# Nanobody mutations at the interface with a DUF6578 domain-containing protein

The target is a DUF6578 domain-containing protein from Nocardiopsis.

Target sequence: MRTGTAKGTAVVWVESLRLQCCGDPFSVGAQVEWYLLPAEPGDRAWLGEILDRRTLAGITHRQEHHAGSQEPEAVAGTVRRIRVVRCRYAEVRGSAQRALRPVPESTELAEASHVHGWESSAEGAQVVGYLVDLETAD

Starting nanobody: EVQLVESGGGVVQPGGSLRLSCAASGFTLSKYFMAWYRQAAGIERELIASISDSGSTRYVDSVKGRFTISRDNSENTMYLQMNSLRAEDTGLYYCARTDVGYPPIIYWGQGTLVTVSS

Predicted complex (target, then binder):
């Protein structure tokens, strides 16, 4: 429990699918109220395939708005930075199904001031998610 | 085995309508995030419409008010109703299942061609 006014900082992984499905657009400087879960070992394992070690180490949370899960406590905060994470998608080798997955070595990060989940691809790289620096308040 | 088969494409005049279908097998369509993509010549694949497992729908601005995504759970089939078609809607249309996972996987079909010309 904080006494007086204190701020926290979170670096939040936001999946593009979640924003495409259900989330509202947001901008640097905006106030948001998000359900956050601590980043788990599984999250870090696959994100480590697409992000460098320093970036991965900075991630503290993931955004949750999955239907059917226990809702965590909503966290209010101000968006301070948005990095758009893009990867090329390629067919899964040897699959009889037409399936695509992100190519780990194709990752590009770009700063953005506003995101809505439907950003255009850039030179074949599609948005996989966002890294959002969130300044939190009690 | 996940399989998606698109149908309903064809040639139509500007202002016309088409209804695309996506027959799904190997999974229950209503349990997944489903989407339509289109790809015009010389352009990267574009996400144009989505329907969530809860039934919430979203659209890219260029198709809002003209296209409607829907599903029929008893037929395990998703649809895209396309009205007021324009020349820029010409392209190959794919239905897709995107898994929320680690990593995310996109399953997609062979596509169905839509041509809007006078």
């Amino acid at each position: 429990m904080r006494t007086g006014t204190a701020k926290g900082t979170a670096v939040v992984w936001v999946e593009s699918l979640r924003l495409q499905c259900c989330g509202d657009p947001f901008s640097v400087g905006a106030q948001v109220e998000w359900y956050l879960l601590p980043a788990e070992p599984g999250d870090r394992a696959w994100l480590g395939e697409i992000l460098d070690r320093r970036t991965l180490a900075g991630i503290t949370h993931r955004q949750e708005h999955h239907a059917g899960s226990q809702e965590p406590e909503a966290v209010a905060g101000t968006v301070r930075r948005i990095r758009v994470v893009r990867c090329r998608y390629a067919e899964v080798r040897g699959s009889a199904q037409r399936a695509l997955r992100p190519v780990p070595e194709s990752t590009e990060l770009a700063e953005a001031s506003h995101v809505h989940g439907w950003e255009s691809s850039a030179e074949g790289a599609q948005v996989v998610g966002y890294l959002v620096d969130l300044e939190t308040a009690d | 085995e996940v399989q998606l088969v698109e149908s309903g494409g064809g040639v139509v005049q500007p202002g016309g309508s088409l209804r695309l279908s996506c027959a799904a097998s190997g999974f229950t369509l209503s349990k997944y995030f489903m989407a339509w993509y289109r790809q015009a010549a010389g352009i990267e694949r574009e996400l144009i419409a989505s329907i969530s497992d809860s039934g919430s729908t979203r659209y890219v601005d260029s198709v809002k008010g003209r296209f409607t995504i829907s599903r029929d759970n008893s037929e395990n089939t998703m649809y895209l109703q396309m009205n007021s078609l324009r020349a820029e809607d010409t392209g190959l249309y794919y239905c897709a299942r995107t898994d929320v996972g680690y990593p995310p996987i996109i399953y997609w079909g062979q596509g169905t061609l839509v041509t809007v010309s006078s």

All structures and binding effects described here are computed predictions, not experimental measurements.

## S50G

Binder S50, in CDR2, only grazes target Q20 and W118. According to the prediction, the S50G candidate binds better than the starting design, and it becomes the baseline.

G50 stays marginally near target W118, while binder R58 trades a hydrogen bond to the target C22 backbone for one to Q20. In CDR3, Y102 reaches target W13 and P104 reaches target V128. Removing the side chain may let the nanobody settle more comfortably.

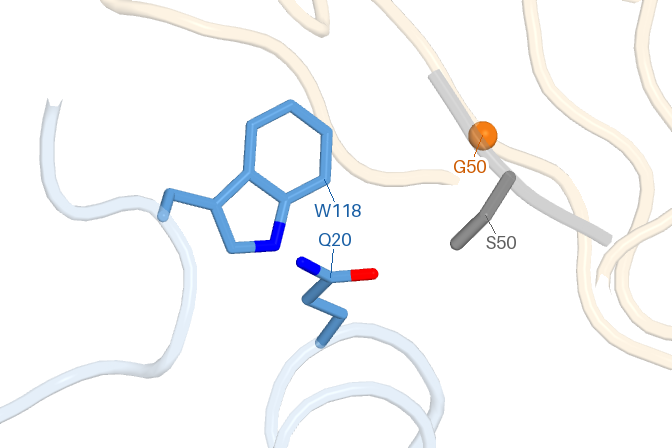
S50G beside target Q20 and W118, with the old residue gray, the new one orange and the target blue. In every panel, a dashed line is a polar contact in that particular model; a bond that most other predictions lack is treated as absent in the text.

## D99W+Y102M

In CDR3, D99 brushes target L17, while Y102 lies against target W13, E15, D43, W46 and L47 and hydrogen-bonds to E15. In the model, D99W+Y102M appears to compromise binding severely.

W99 meets target V128, which binder P104 loses, and M102 keeps only target D43 and W46. Loop crowding or the lost hydrogen bond could be responsible.

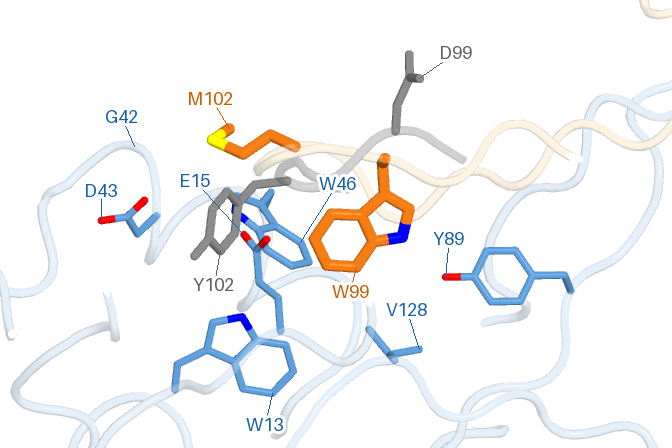
D99W and Y102M with target residues including E15, D43, W46 and V128.

## R58L+P104D

R58, in CDR2, hydrogen-bonds to the backbone of target L19, Q20, C21 and G23. P104, in CDR3, rests on target W46, P102 and V128. The computed effect of R58L+P104D on binding is strongly unfavorable.

No reliable bound arrangement emerges. Leucine cannot supply arginine's hydrogen bonds, and aspartate brings charge to a nonpolar patch, so either may contribute.

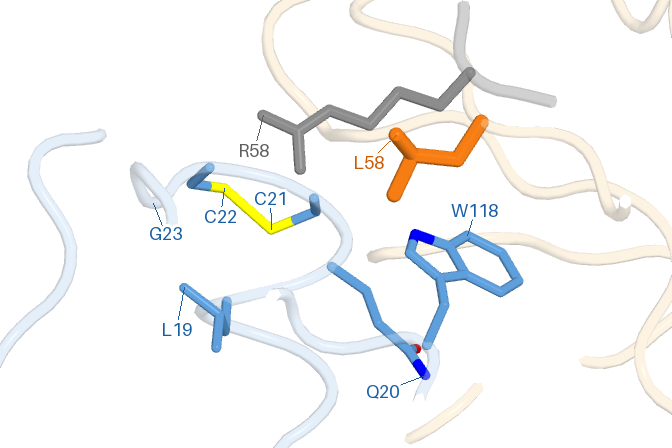
R58L with target L19 through G23 and W118.

## F33N+Y59A+T98I

F33, in CDR1, covers target Q20 and C21. Y59, in CDR2, skims target W118, and T98, in CDR3, contacts target L17. Following F33N+Y59A+T98I, predicted binding is greatly reduced.

A59 and I98 keep their predecessors' contacts, but N33 hardly reaches target C21, and binder R58 loses its bond there. The missing aromatic ring is a plausible cause, though it is not isolated.

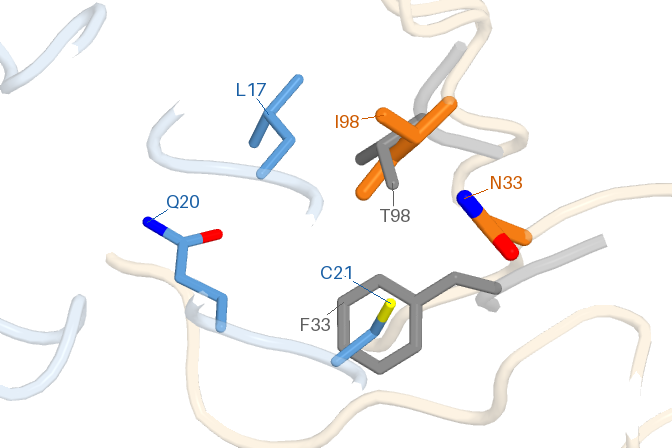
F33N and T98I with target L17, Q20 and C21.

## R58W+V100R

Binder R58 bonds to the target backbone around C21, and V100, in CDR3, contacts target E15 and L17. For R58W+V100R, the predicted verdict is a loss.

W58 retains only target W118. R100 keeps target L17 and hydrogen-bonds to H65, which probably cannot offset the vanished backbone bonds.

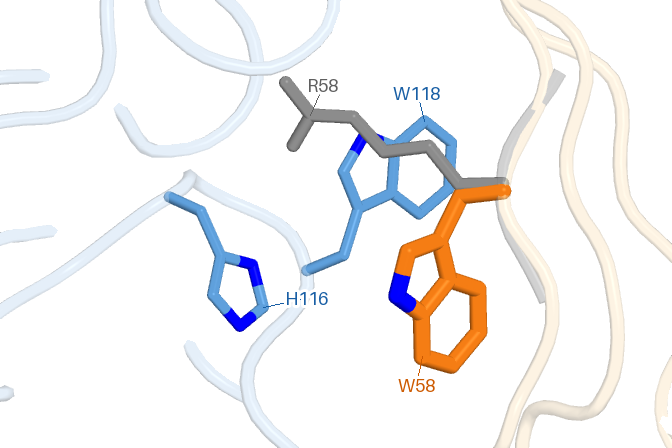
R58W near target H116 and W118, with the old binder overlaid on the new pose.

## R58K+G101A+I106T

Alongside the backbone-binding R58, this candidate changes two CDR3 residues: G101, which grazes target E15, and I106, which sits against target Y89 and pairs its backbone with L100. The R58K+G101A+I106T variant is predicted to bind worse than the baseline.

K58 bonds only to target L19 and G23, A101 has no stable contact, and T106 keeps the backbone pairing but loses target Y89. Lysine seems an incomplete substitute for arginine's branched head group, and threonine may be too small.

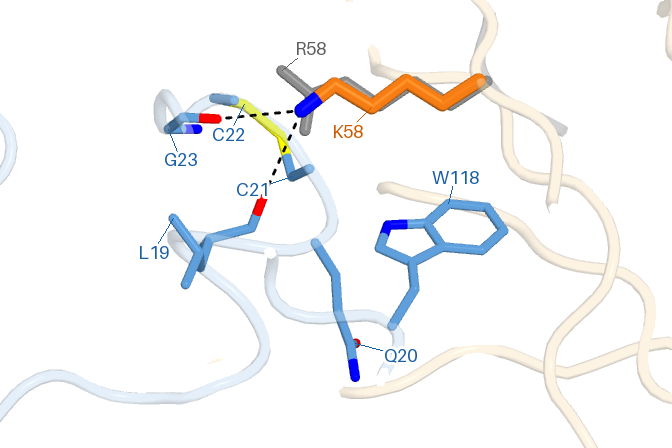
R58K with target L19 through G23 and W118.

## G101E+Y102W+P103L

Binder G101 lies near target E15, binder Y102 hydrogen-bonds to that glutamate, and binder P103 rests on target W46. By the calculation, G101E+Y102W+P103L appears to weaken binding sharply.

E101 only brushes target H66. L103 still meets target W46, but W102 scarcely does and loses tyrosine's other contacts. Added bulk, together with the removal of glycine and proline, may distort the loop.

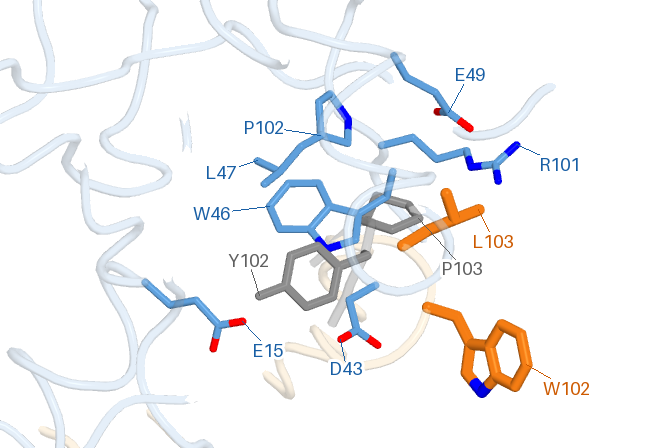
Y102W and P103L with target residues including E15, D43 and W46.

## D99V+P103F

Binder D99 lightly touches target L17, and binder P103 leans on target W46. The modelled effect of D99V+P103F is highly unfavorable.

The candidate cannot be placed with confidence, so contacts offer no explanation. Either original residue may help shape CDR3.

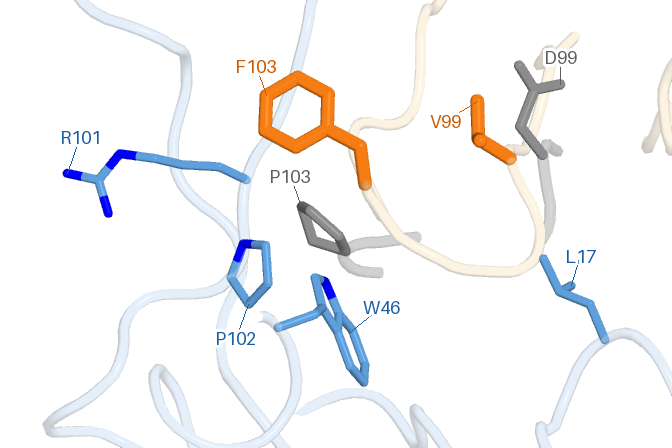
D99V and P103F with target L17, W46, R101 and P102.

## G50K+R58E+I105L

Binder G50 is near target W118, and binder R58 bonds to the target backbone. I105, in CDR3, skims target A99, L100 and R101. After G50K+R58E+I105L, expected binding falls steeply.

The model finds no dependable pose. Glutamate cannot donate hydrogen bonds to backbone carbonyls, and lysine may overfill position 50.

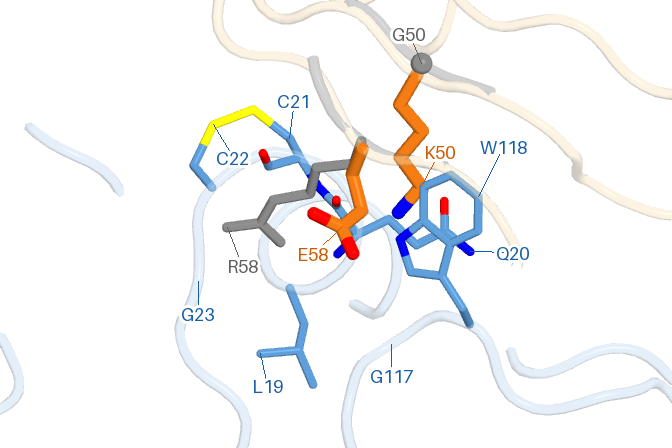
G50K and R58E near target L19 through G23, G117 and W118, with the variant overlaid on the earlier pose.

## F33I+V100D+I106L

Binder F33 contacts target Q20 and C21, binder V100 contacts target E15 and L17, and binder I106 contacts target Y89. The computed verdict on F33I+V100D+I106L is a loss.

I33 and L106 both broaden their contacts, but D100 puts a negative charge beside target E15, and binder R58 loses its bonds to target Q20 and C21. These costs may outweigh the extra packing.

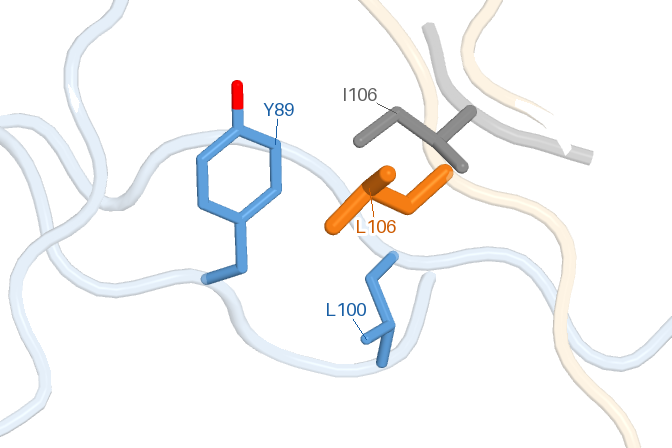
I106L with target Y89 and L100.

## F33E

The ring of binder F33 lies over target Q20 and C21. According to the prediction, F33E binds far worse than the baseline, which still carries only S50G.

No convincing complex forms in the model. This single mutation ties the loss to position 33, where a charged side chain probably cannot replace the ring's packing.

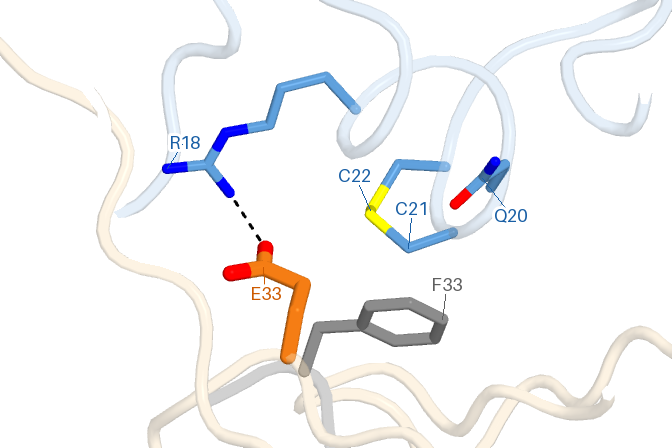
F33E with target R18, Q20, C21 and C22.

## T98L+Y102K+I105V

Binder T98 touches target L17, binder Y102 spans the patch including target E15, D43 and W46, and binder I105 grazes target A99 through R101. In the model, T98L+Y102K+I105V appears to boost binding, and all three mutations join the baseline.

L98 stays on target L17, and V105 settles against target R101. K102 gives up the bond to target E15 but forms a salt bridge with D43 and lies along G42 and W46. Charge pairing is a likely contributor, although no mutation is tested alone.

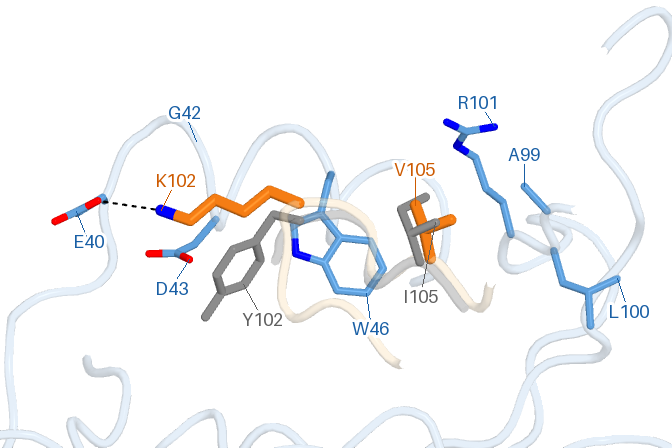
Y102K and I105V with target residues including E40, D43, W46 and R101.

## F33E+K102Y+V105I

Binder F33 now contacts target L17, Q20 and C21, binder K102 pairs with target D43, and binder V105 meets target R101. The predicted effect of F33E+K102Y+V105I is strongly unfavorable.

E33 keeps only target C21, Y102 exchanges the salt bridge for a hydrogen bond to target E15, and I105 makes only glancing contact. The result agrees with F33E alone, though the reversions may add to it.

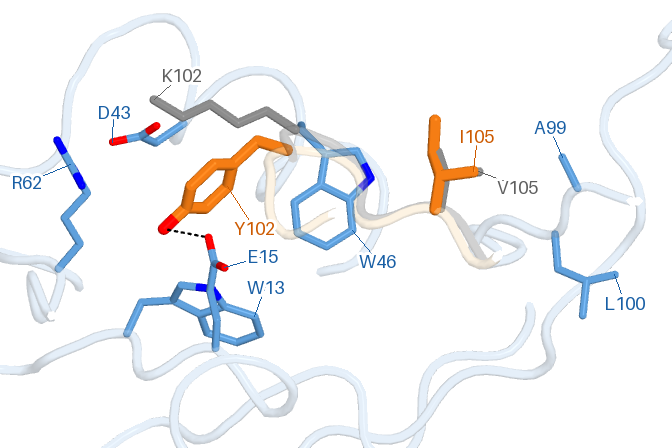
K102Y and V105I with target residues including E15, D43, W46 and A99.

## F33Y+V105I

Binder F33 sits on the target helix at L17, Q20 and C21, and binder V105 on target R101. Following F33Y+V105I, predicted binding is enhanced, and this candidate becomes the baseline.

Y33 loses target L17 but keeps Q20 and C21 and adds a hydrogen bond to Q20. I105 holds target R101 as valine does. The new hydroxyl is the more evident explanation, but the two effects are not separated.

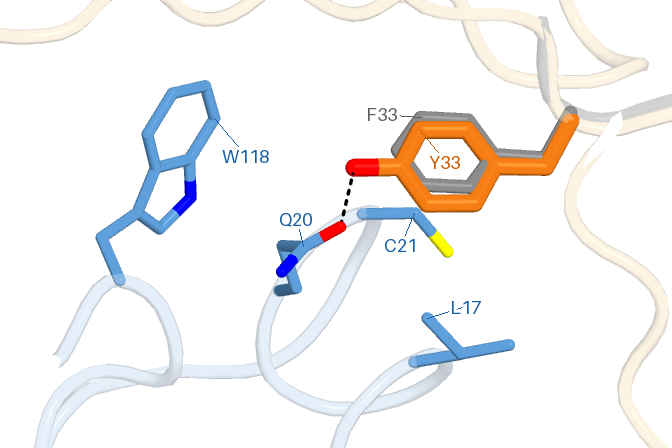
F33Y with target L17, Q20, C21 and W118.

## G101E+P103S+Y107F

In CDR3, G101 now brushes target W46, P103 fits against target W46, R101 and P102, and Y107 covers target Q97 and A99. For G101E+P103S+Y107F, the modelled verdict is a large loss.

F107 preserves its contacts, but S103 keeps only target W46, and E101 edges toward target E15. Binder Y33 also leaves target Q20, suggesting that an altered CDR3 turn shifts the wider interface.

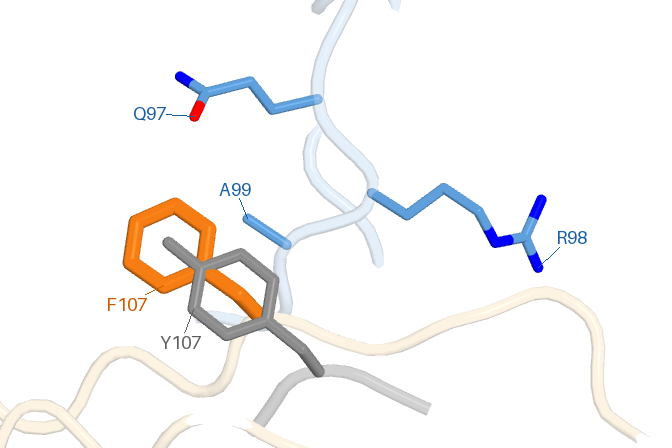
Y107F with target Q97, R98 and A99.

## V100Y+K102W+P103L

Binder V100 contacts target E15, L17 and R18, binder K102 forms salt bridges with target E40 and D43, and binder P103 meets target W46, R101 and P102. The V100Y+K102W+P103L variant is predicted to bind far worse than the baseline.

Y100 retains only target L17, and L103 only target W46. W102 gains a backbone hydrogen bond to target W46 but cannot form salt bridges, and binder Y33 again loses target Q20. Both charge and loop shape probably suffer.

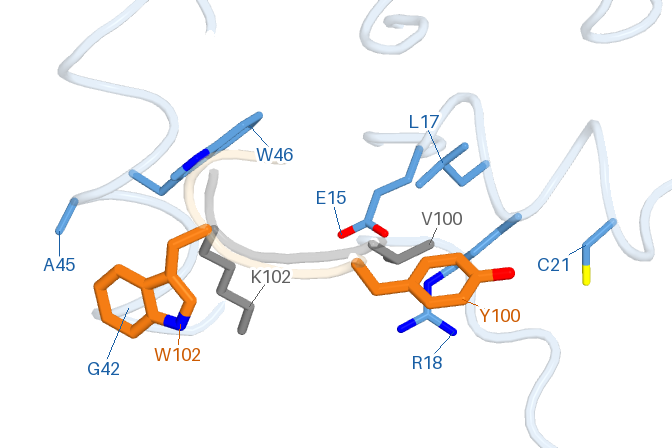
V100Y and K102W with target residues including E15, L17, G42 and W46.

## The design carrying F33Y+S50G+T98L+Y102K

The best design carries F33Y+S50G+T98L+Y102K, with position 105 back at isoleucine. It is predicted to bind far better than the starting nanobody, through a confidently modelled interface.

Final sequence: EVQLVESGGGVVQPGGSLRLSCAASGFTLSKYYMAWYRQAAGIERELIAGISDSGSTRYVDSVKGRFTISRDNSENTMYLQMNSLRAEDTGLYYCARLDVGKPPIIYWGQGTLVTVSS

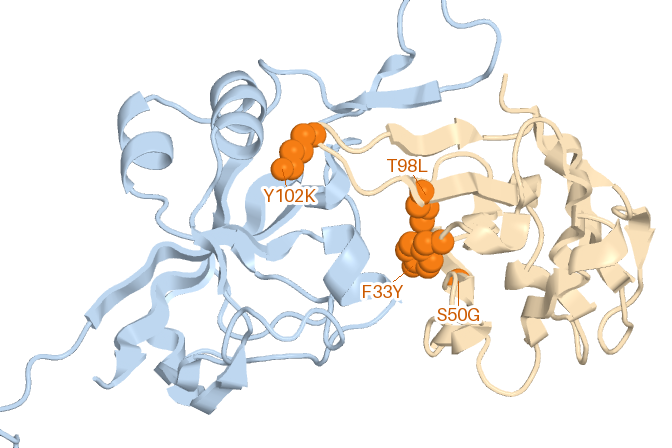
The final complex, with the target pale blue, the binder pale orange and side chains that differ from the start as orange spheres.

The predictions favor arginine at binder position 58, bonding to the target backbone between L19 and G23, and an aromatic residue at 33, where tyrosine can also bond to target Q20. Glycine at 50 is the only gain shown in isolation. In CDR3, they favor lysine at 102 facing target E40 and D43, aliphatic residues at 98 and 100 over target L17, and retention of G101, P103 and P104 around target W46. Isoleucine or valine fits position 105. Binder I106 and W108 pair their backbones with target L100 and R98, while framework L47 and V60 cover target W118.

The predictions argue most directly against glutamate at binder position 33. They also disfavor replacing binder R58, D99 or P103, placing an acid near target E15, and putting tryptophan at 102, although these cautions rest on combined mutations.